User: How can a small protein bind a helical surface that mixes oily leucines and tyrosine rings with charged lysine, arginine and glutamate? It has to cover the nonpolar parts without cutting the polar groups off from water or a partner. The target is a DUF7370 family protein from Morganellaceae, possibly one domain of it, and the starting design is an 87-residue minibinder.

Target: MQITLDDVKPMIAELGFTLPDSVLSLLLSQVNAKSGCLEANYDETTQKLLLIYTVVRLASLSGARKDIITERS

Starting binder: SEEELLIRLSKESAGNPEQAFFVIMAAALYVIRAKLEADRAIEIFRISLSVADKENREIFLNAVEHAYRDDPEMMRRIRELRREFGQ

Computed backbone of the complex, before any changes:
């Protein structure tokens, strides 16, 4: 399964950090290149959750926001 | 629950490092987003590390250390996990 910028941008916006589309596209390319291993064991919904969460997690390491784990109340 | 799902998927990924990469990274994001209590977060991190190979453990530990870099208590506990898993 392959995911796109449109699949991950809503969650990135929800979490309140930003990064250049070029950086996000590189992360997507890396994750999409490895995604084939999920097809044998997971349904489409589970694959999408795992892929989106993985890209967003990697993006959060590269993003402008420093303290994602301490979201303001 | 999403927490129960991610824990189950993590355990099921044992012996499959390509799948484990996705599952442990997703579990880490869940812990951070849900703001889980420290004891529960560490328990989930230990499960993730137990199913990861050497390369995935390093990627995972670097990521969670970054996320908790401003929390000295969590950093101490994460460094203990790093030692436990030989990283």
């Amino acid at each position: 399964m392959q995911i796109t910028l449109d699949d991950v941008k809503p969650m990135i916006a929800e979490l309140g950090f930003t990064l250049p589309d070029s950086v996000l596209s590189l992360l997507l390319s890396q994750v999409n290149a490895k995604s084939g291993c999920l097809e044998a064991n997971y349904d489409e919904t589970t694959q999408k959750l795992l892929l989106i969460y993985t890209v967003v997690r990697l993006a959060s390491l590269s993003g402008a926001r420093k303290d994602i784990i301490t979201e303001r109340s | 629950s999403e927490e129960e799902l991610l824990i189950r998927l993590s355990k099921e990924s044992a012996g499959n490092p390509e799948q484990a990469f996705f599952v442990i990274m997703a579990a880490a994001l869940y812990v951070i987003r849900a703001k889980l209590e420290a004891d529960r977060a560490i328990e989930i991190f230990r499960i993730s590390l137990s199913v990861a190979d050497k390369e995935n453990r390093e990627i995972f530990l670097n990521a969670v250390e970054h996320a908790y870099r401003d929390d000295p208590e969590m950093m101490r506990r994460i460094r203990e996990l790093r030692r436990e898993f030989g990283q």

Expert: Single mutations can probe that balance, with each variant compared against the parent sequence, meaning the best design so far. All the structures and outcomes are computed, with no measured affinities to back them.

User: What happens with glutamine in place of Lys35, in a binder loop?

Expert: The variant performs on a par with the parent sequence in silico, so Lys35 stays. Neither side chain keeps a lasting contact with the target, which probably explains why removing the charge matters so little.

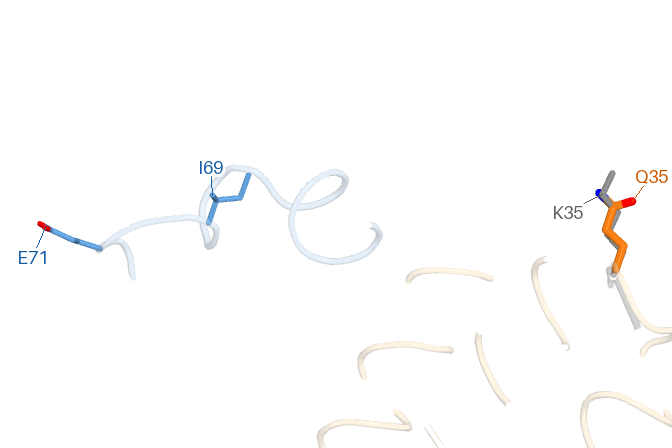
Glutamine (orange) in place of binder Lys35 (gray), with target Ile69 and Glu71 in blue. These views use one predicted model apiece and draw its polar contacts as dashes; some don't hold up in repeat predictions, and the text doesn't count them.

User: And isoleucine in place of Met25, on the binder's second helix?

Expert: It underperforms in silico and is set aside. Methionine lies against target Thr54, Arg57 and Leu58, whereas isoleucine misses Leu58. Binder Gln19 also loses target Leu38. A shorter, branched side chain seems unable to match methionine's flexible reach.

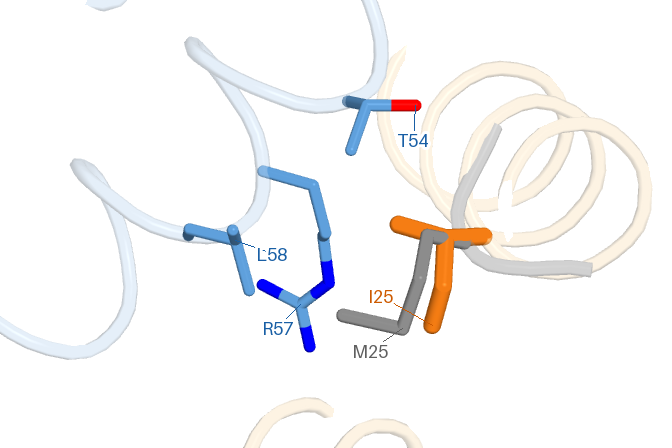
Isoleucine in place of binder Met25, with target Thr54, Arg57 and Leu58.

User: What about tyrosine in place of Phe22, on the same helix?

Expert: That mutation underperforms by a wide margin in silico. Phenylalanine nestles among target Lys34, Ser35, Cys37, Leu38, Leu51 and Thr54, with a hydrogen bond from its backbone to Thr54. Tyrosine keeps all this and adds hydrogen bonds to the target backbone at Val31, Lys34 and Ser35, while binder Gln19 loses target Cys37. The new bonds may not repay the cost of stripping water from a hydroxyl and fitting it into a snug pocket.

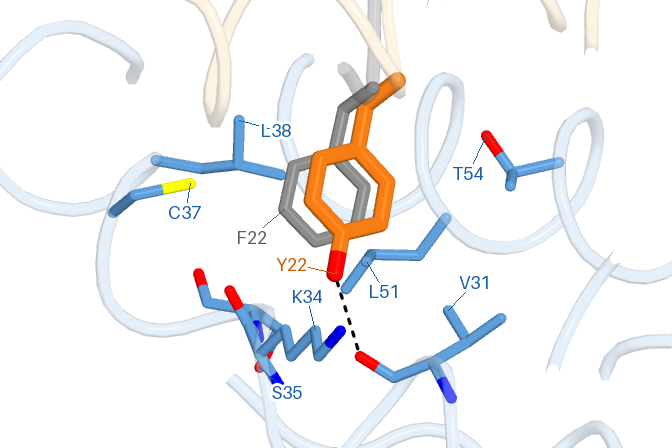
Tyrosine in place of binder Phe22, with target residues including Val31, Lys34 and Ser35.

User: How does leucine in place of neighboring Phe21 fare?

Expert: In silico, it falls far below the parent sequence. The phenyl ring rests on target Thr54, but leucine finds no regular partner, and binder Met25 loses target Thr54 and Arg57. The ring may help position its neighbors as well as touching the target itself.

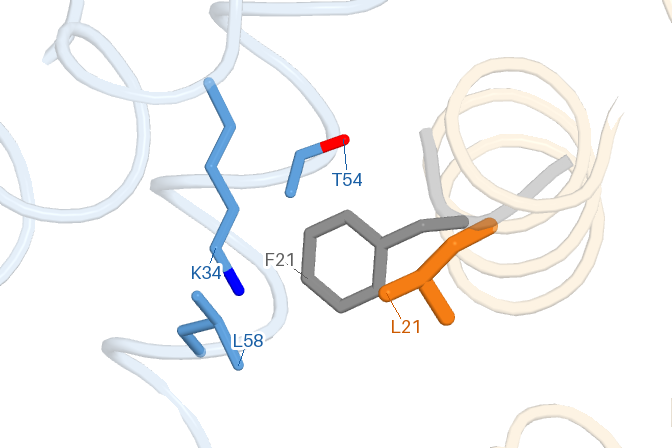
Leucine in place of binder Phe21, with target Lys34, Thr54 and Leu58.

User: And leucine in place of Phe22?

Expert: This variant greatly underperforms in silico. The prediction gives no reliable bound arrangement, so its contacts cannot be described. Plausibly, leucine is too small and too differently shaped to fill the space the flat ring occupies beside target Leu38 and Leu51.

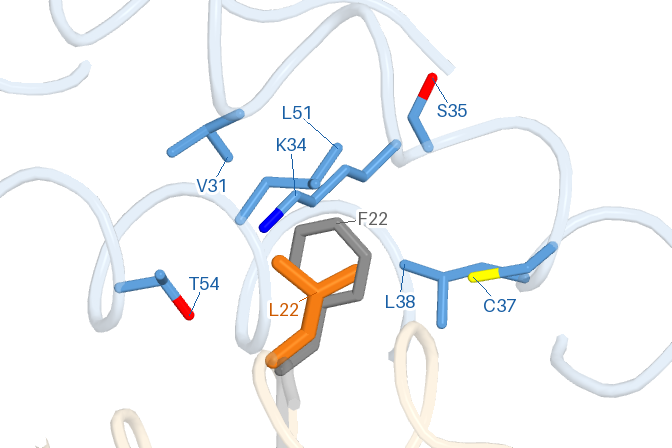
Leucine in place of binder Phe22, with target residues including Leu38, Leu51 and Thr54.

User: Farther along that helix, what does valine in place of Leu29 do?

Expert: It underperforms heavily in silico. Leucine touches target Tyr53, Val56 and Arg57, and the shorter valine no longer reaches Val56. Target Thr54 also loses its hydrogen bond with binder Phe22 and its contact with binder Met25, while binder Gln19 parts from target Leu38. Valine, which branches close to the backbone and suits helices less well, may change how the whole helix sits.

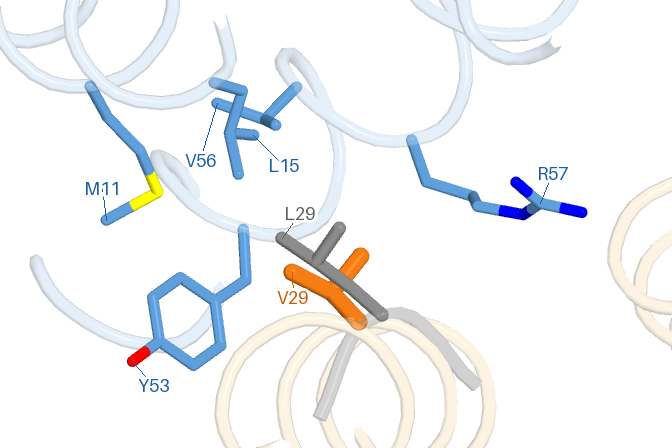
Valine in place of binder Leu29, with target residues including Tyr53, Val56 and Arg57.

User: What about proline in place of Gln19, near the start of that helix?

Expert: The variant outperforms in silico and becomes the parent sequence. Glutamine touches target Cys37, Leu38, Asn41 and Tyr42, hydrogen bonding to the last two. Proline keeps only the packing against Cys37 and Tyr42, and binder Met25 loses target Thr54, so the contacts alone do not explain the gain. Proline is often well tolerated in a helix's first turn, and its rigid ring may steady this one while leaving fewer polar atoms to bury.

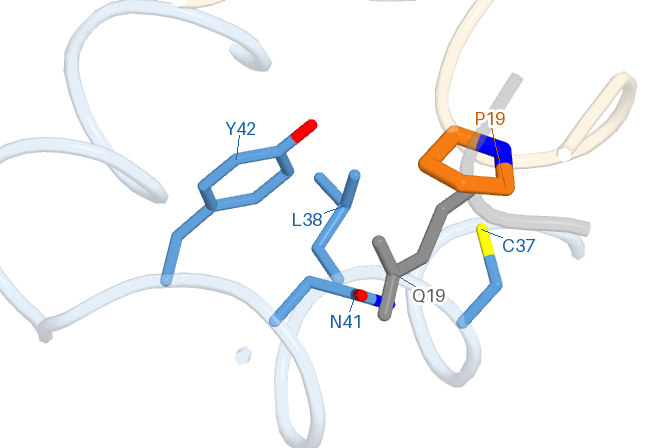
Proline in place of binder Gln19, with target Cys37, Leu38, Asn41 and Tyr42.

User: With Pro19 carried forward, how does valine in place of Phe22 do?

Expert: It underperforms severely in silico. In the parent sequence, the ring sits among target Lys34, Cys37, Leu38, Leu51 and Thr54, but with valine the binder cannot be placed with confidence. Together with leucine and tyrosine, this suggests a pocket that wants a large ring without a polar tip.

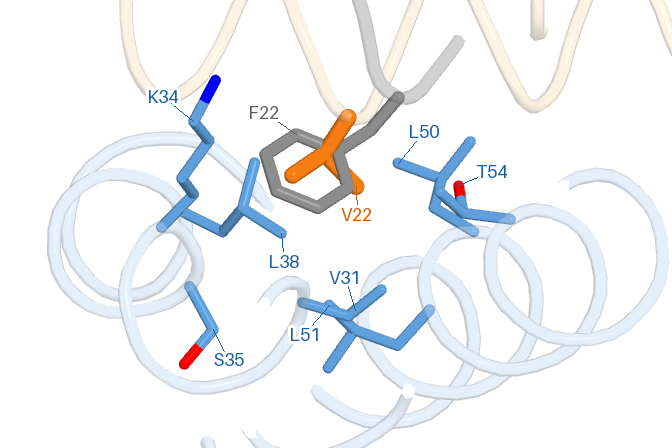
Valine in place of binder Phe22, with target residues including Lys34, Leu38 and Leu51.

User: On the binder's first helix, what comes of valine in place of Leu6?

Expert: Performance drops sharply in silico. Leucine only grazes target Leu49 and Leu50, and valine makes no persistent contact. Binder Ala26 loses target Leu50, although binder Met25 regains target Thr54. These small changes hardly account for so large a drop, so Leu6 may matter mainly for the binder's own fold.

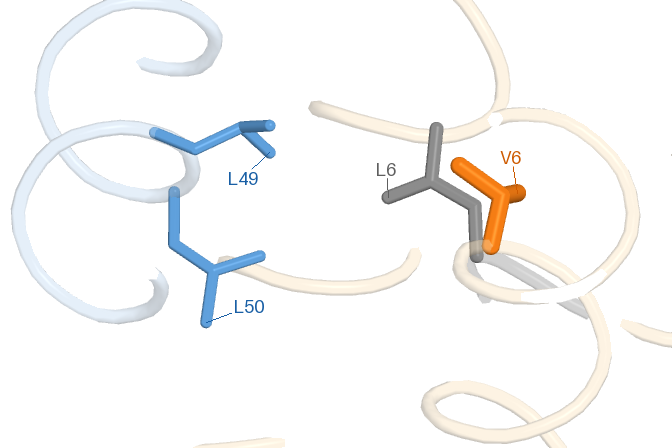
Valine in place of binder Leu6, with target Leu49 and Leu50.

User: And valine in place of Arg33, late in the second helix?

Expert: The parent sequence outperforms this variant in silico. Arginine forms a salt bridge with target Glu14, hydrogen bonds to target Tyr53 and lies along target Met11 and Leu15. Valine retains only Leu15. The likely cost is the loss of a side chain that offers both a nonpolar stem and a charged tip.

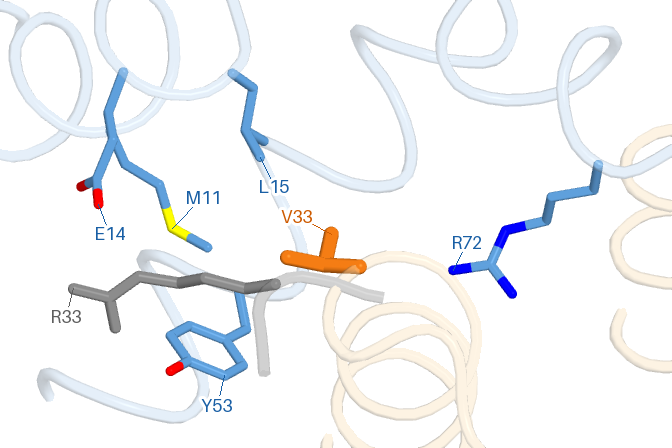
Valine in place of binder Arg33, with target residues including Met11, Glu14, Leu15 and Tyr53.

User: What does lysine in place of Phe21 do?

Expert: It markedly underperforms in silico, landing far behind. In this parent sequence the ring just brushes target Lys34 and Thr54, and the mutation brings a positive charge close to that lysine. Binder Phe22 loses its hydrogen bond to Thr54, and target Tyr53 trades packing with binder Glu2 for binder Tyr30. Repulsion may contribute, but neutral leucine also fares poorly here, so losing the ring is the likelier shared cause.

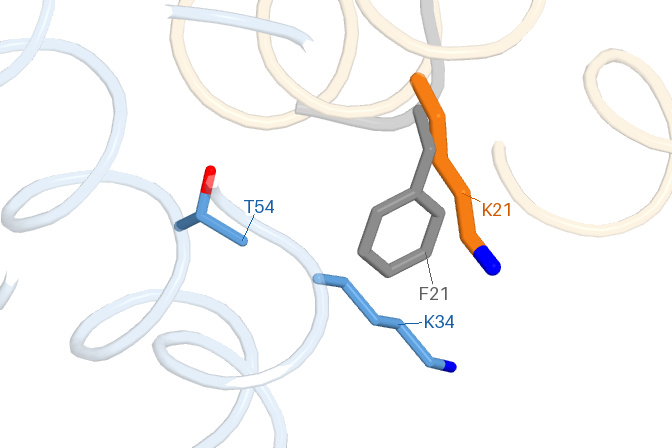
Lysine in place of binder Phe21, with target Lys34 and Thr54.

User: How about glutamine in place of Leu29?

Expert: In silico, this mutation outperforms the parent sequence, and it is carried forward alongside Pro19. Glutamine keeps leucine's contacts with target Tyr53 and Val56, adds target Met11, and hydrogen bonds to target Arg57 where leucine simply rests against it. Binder Met25 picks up target Thr54 and Leu58. Binder Tyr30 takes over from binder Glu2 in packing against target Tyr53, and binder Ala63 loses its backbone hydrogen bond to Arg57. A neutral amide on a fairly long stem appears to suit this partly oily, partly charged spot.

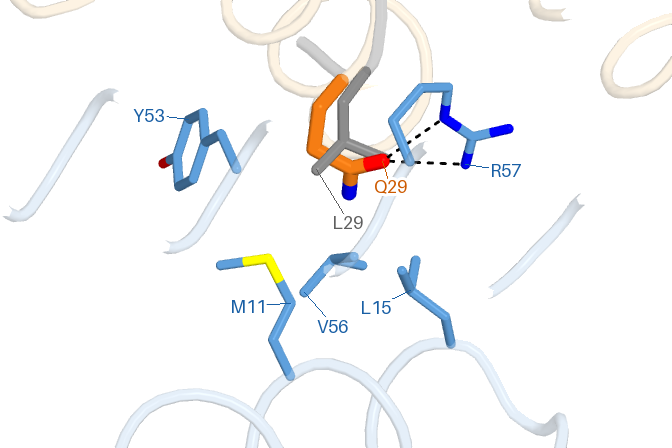
Glutamine in place of binder Leu29, with target residues including Met11, Tyr53, Val56 and Arg57.

User: Next door, what about phenylalanine in place of Tyr30?

Expert: The two are about level in silico, and Tyr30 remains. Either ring leans on target Tyr53, suggesting that the binder's hydroxyl adds little.

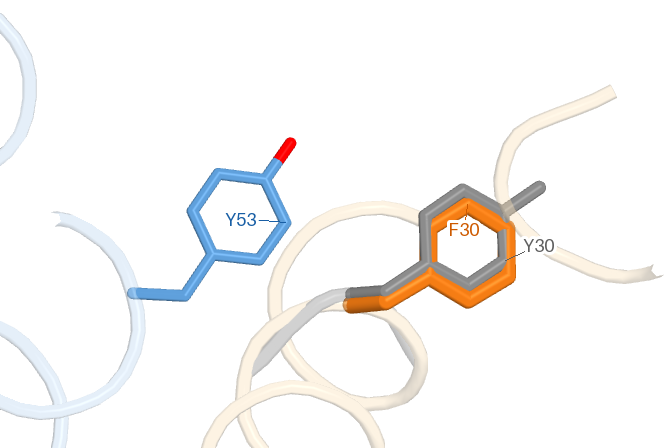
Phenylalanine in place of binder Tyr30, with target Tyr53.

User: And lysine in place of Gln29?

Expert: The variant underperforms drastically in silico, and no dependable binding geometry emerges. Glutamine can accept a hydrogen bond from target Arg57. Lysine cannot, and it would presumably set one positive charge against another.

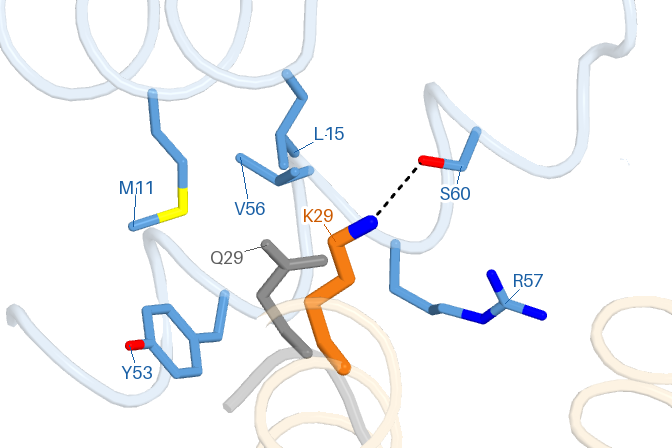
Lysine in place of binder Gln29, with target residues including Tyr53, Val56 and Arg57.

User: What happens with histidine in place of Met25?

Expert: Histidine underperforms methionine in silico. It keeps target Thr54 and Arg57 but misses Leu58, and binder Ala63 loses touch with target Arg57. Isoleucine also misses Leu58, which supports the idea that this position needs a long, flexible, nonpolar side chain.

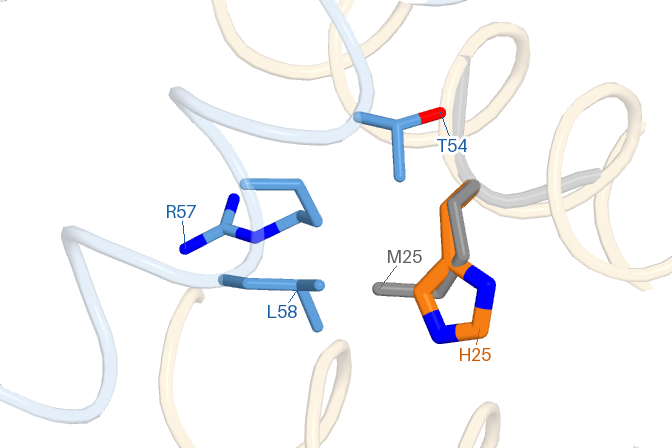
Histidine in place of binder Met25, with target Thr54, Arg57 and Leu58.

User: How does methionine in place of Glu18 fare, early in the second helix?

Expert: It roughly matches the parent sequence in silico and is not adopted. Both side chains touch target Cys37, a contact that seems indifferent to the negative charge.

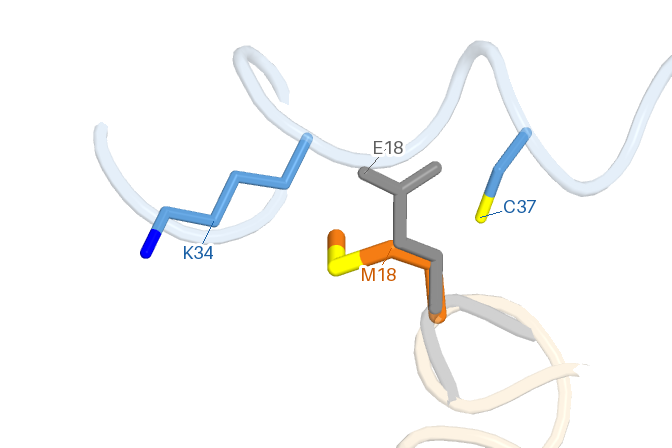
Methionine in place of binder Glu18, with target Lys34 and Cys37.

User: And methionine in place of Leu9, on the first helix?

Expert: Performance is essentially unchanged in silico, so Leu9 stays. Leucine touches target Tyr42, and methionine extends that to target Thr46 and Leu50, but binder Pro19 loses Tyr42. The gains and the loss may offset each other.

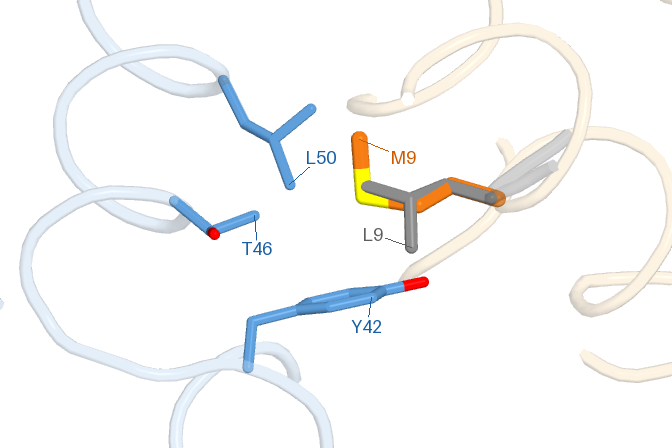
Methionine in place of binder Leu9, with target Tyr42, Thr46 and Leu50.

User: Which design comes out best overall?

Expert: The one with proline in place of Gln19 and glutamine in place of Leu29. It far outperforms the starting design in silico, and its interface is predicted with confidence.

Final binder: SEEELLIRLSKESAGNPEPAFFVIMAAAQYVIRAKLEADRAIEIFRISLSVADKENREIFLNAVEHAYRDDPEMMRRIRELRREFGQ

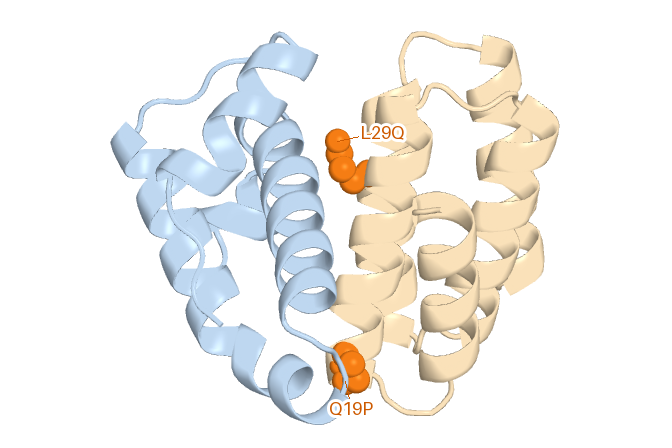
The final complex, with the target pale blue, the binder pale orange, and binder Pro19 and Gln29 as orange spheres.

User: So what does this target want from a binder?

Expert: The predictions favor an interface carried by the binder's second helix, with Phe22 filling the pocket beside target Leu38 and Leu51 and a flexible Met25 spanning target Thr54, Arg57 and Leu58. Near the start of that helix, they prefer proline at position 19, against target Cys37 and Tyr42. Toward the other end, they favor long side chains with polar tips: a neutral Gln29 for target Arg57 and a positive Arg33 for target Glu14. Binder Phe21 and Leu6 are worth keeping despite their light contacts, perhaps as structural supports, while binder positions 9, 18, 30 and 35 each tolerate the one alternative tried.

The predictions argue against shrinking binder Phe22 or giving it a hydroxyl, removing the ring at position 21, using isoleucine or histidine at 25, and putting valine at 6, 29 or 33. They also disfavor lysine facing target Lys34 or Arg57. Throughout, they favor side chains whose shape and charge suit the local surface over those that merely add contacts or hydrogen bonds.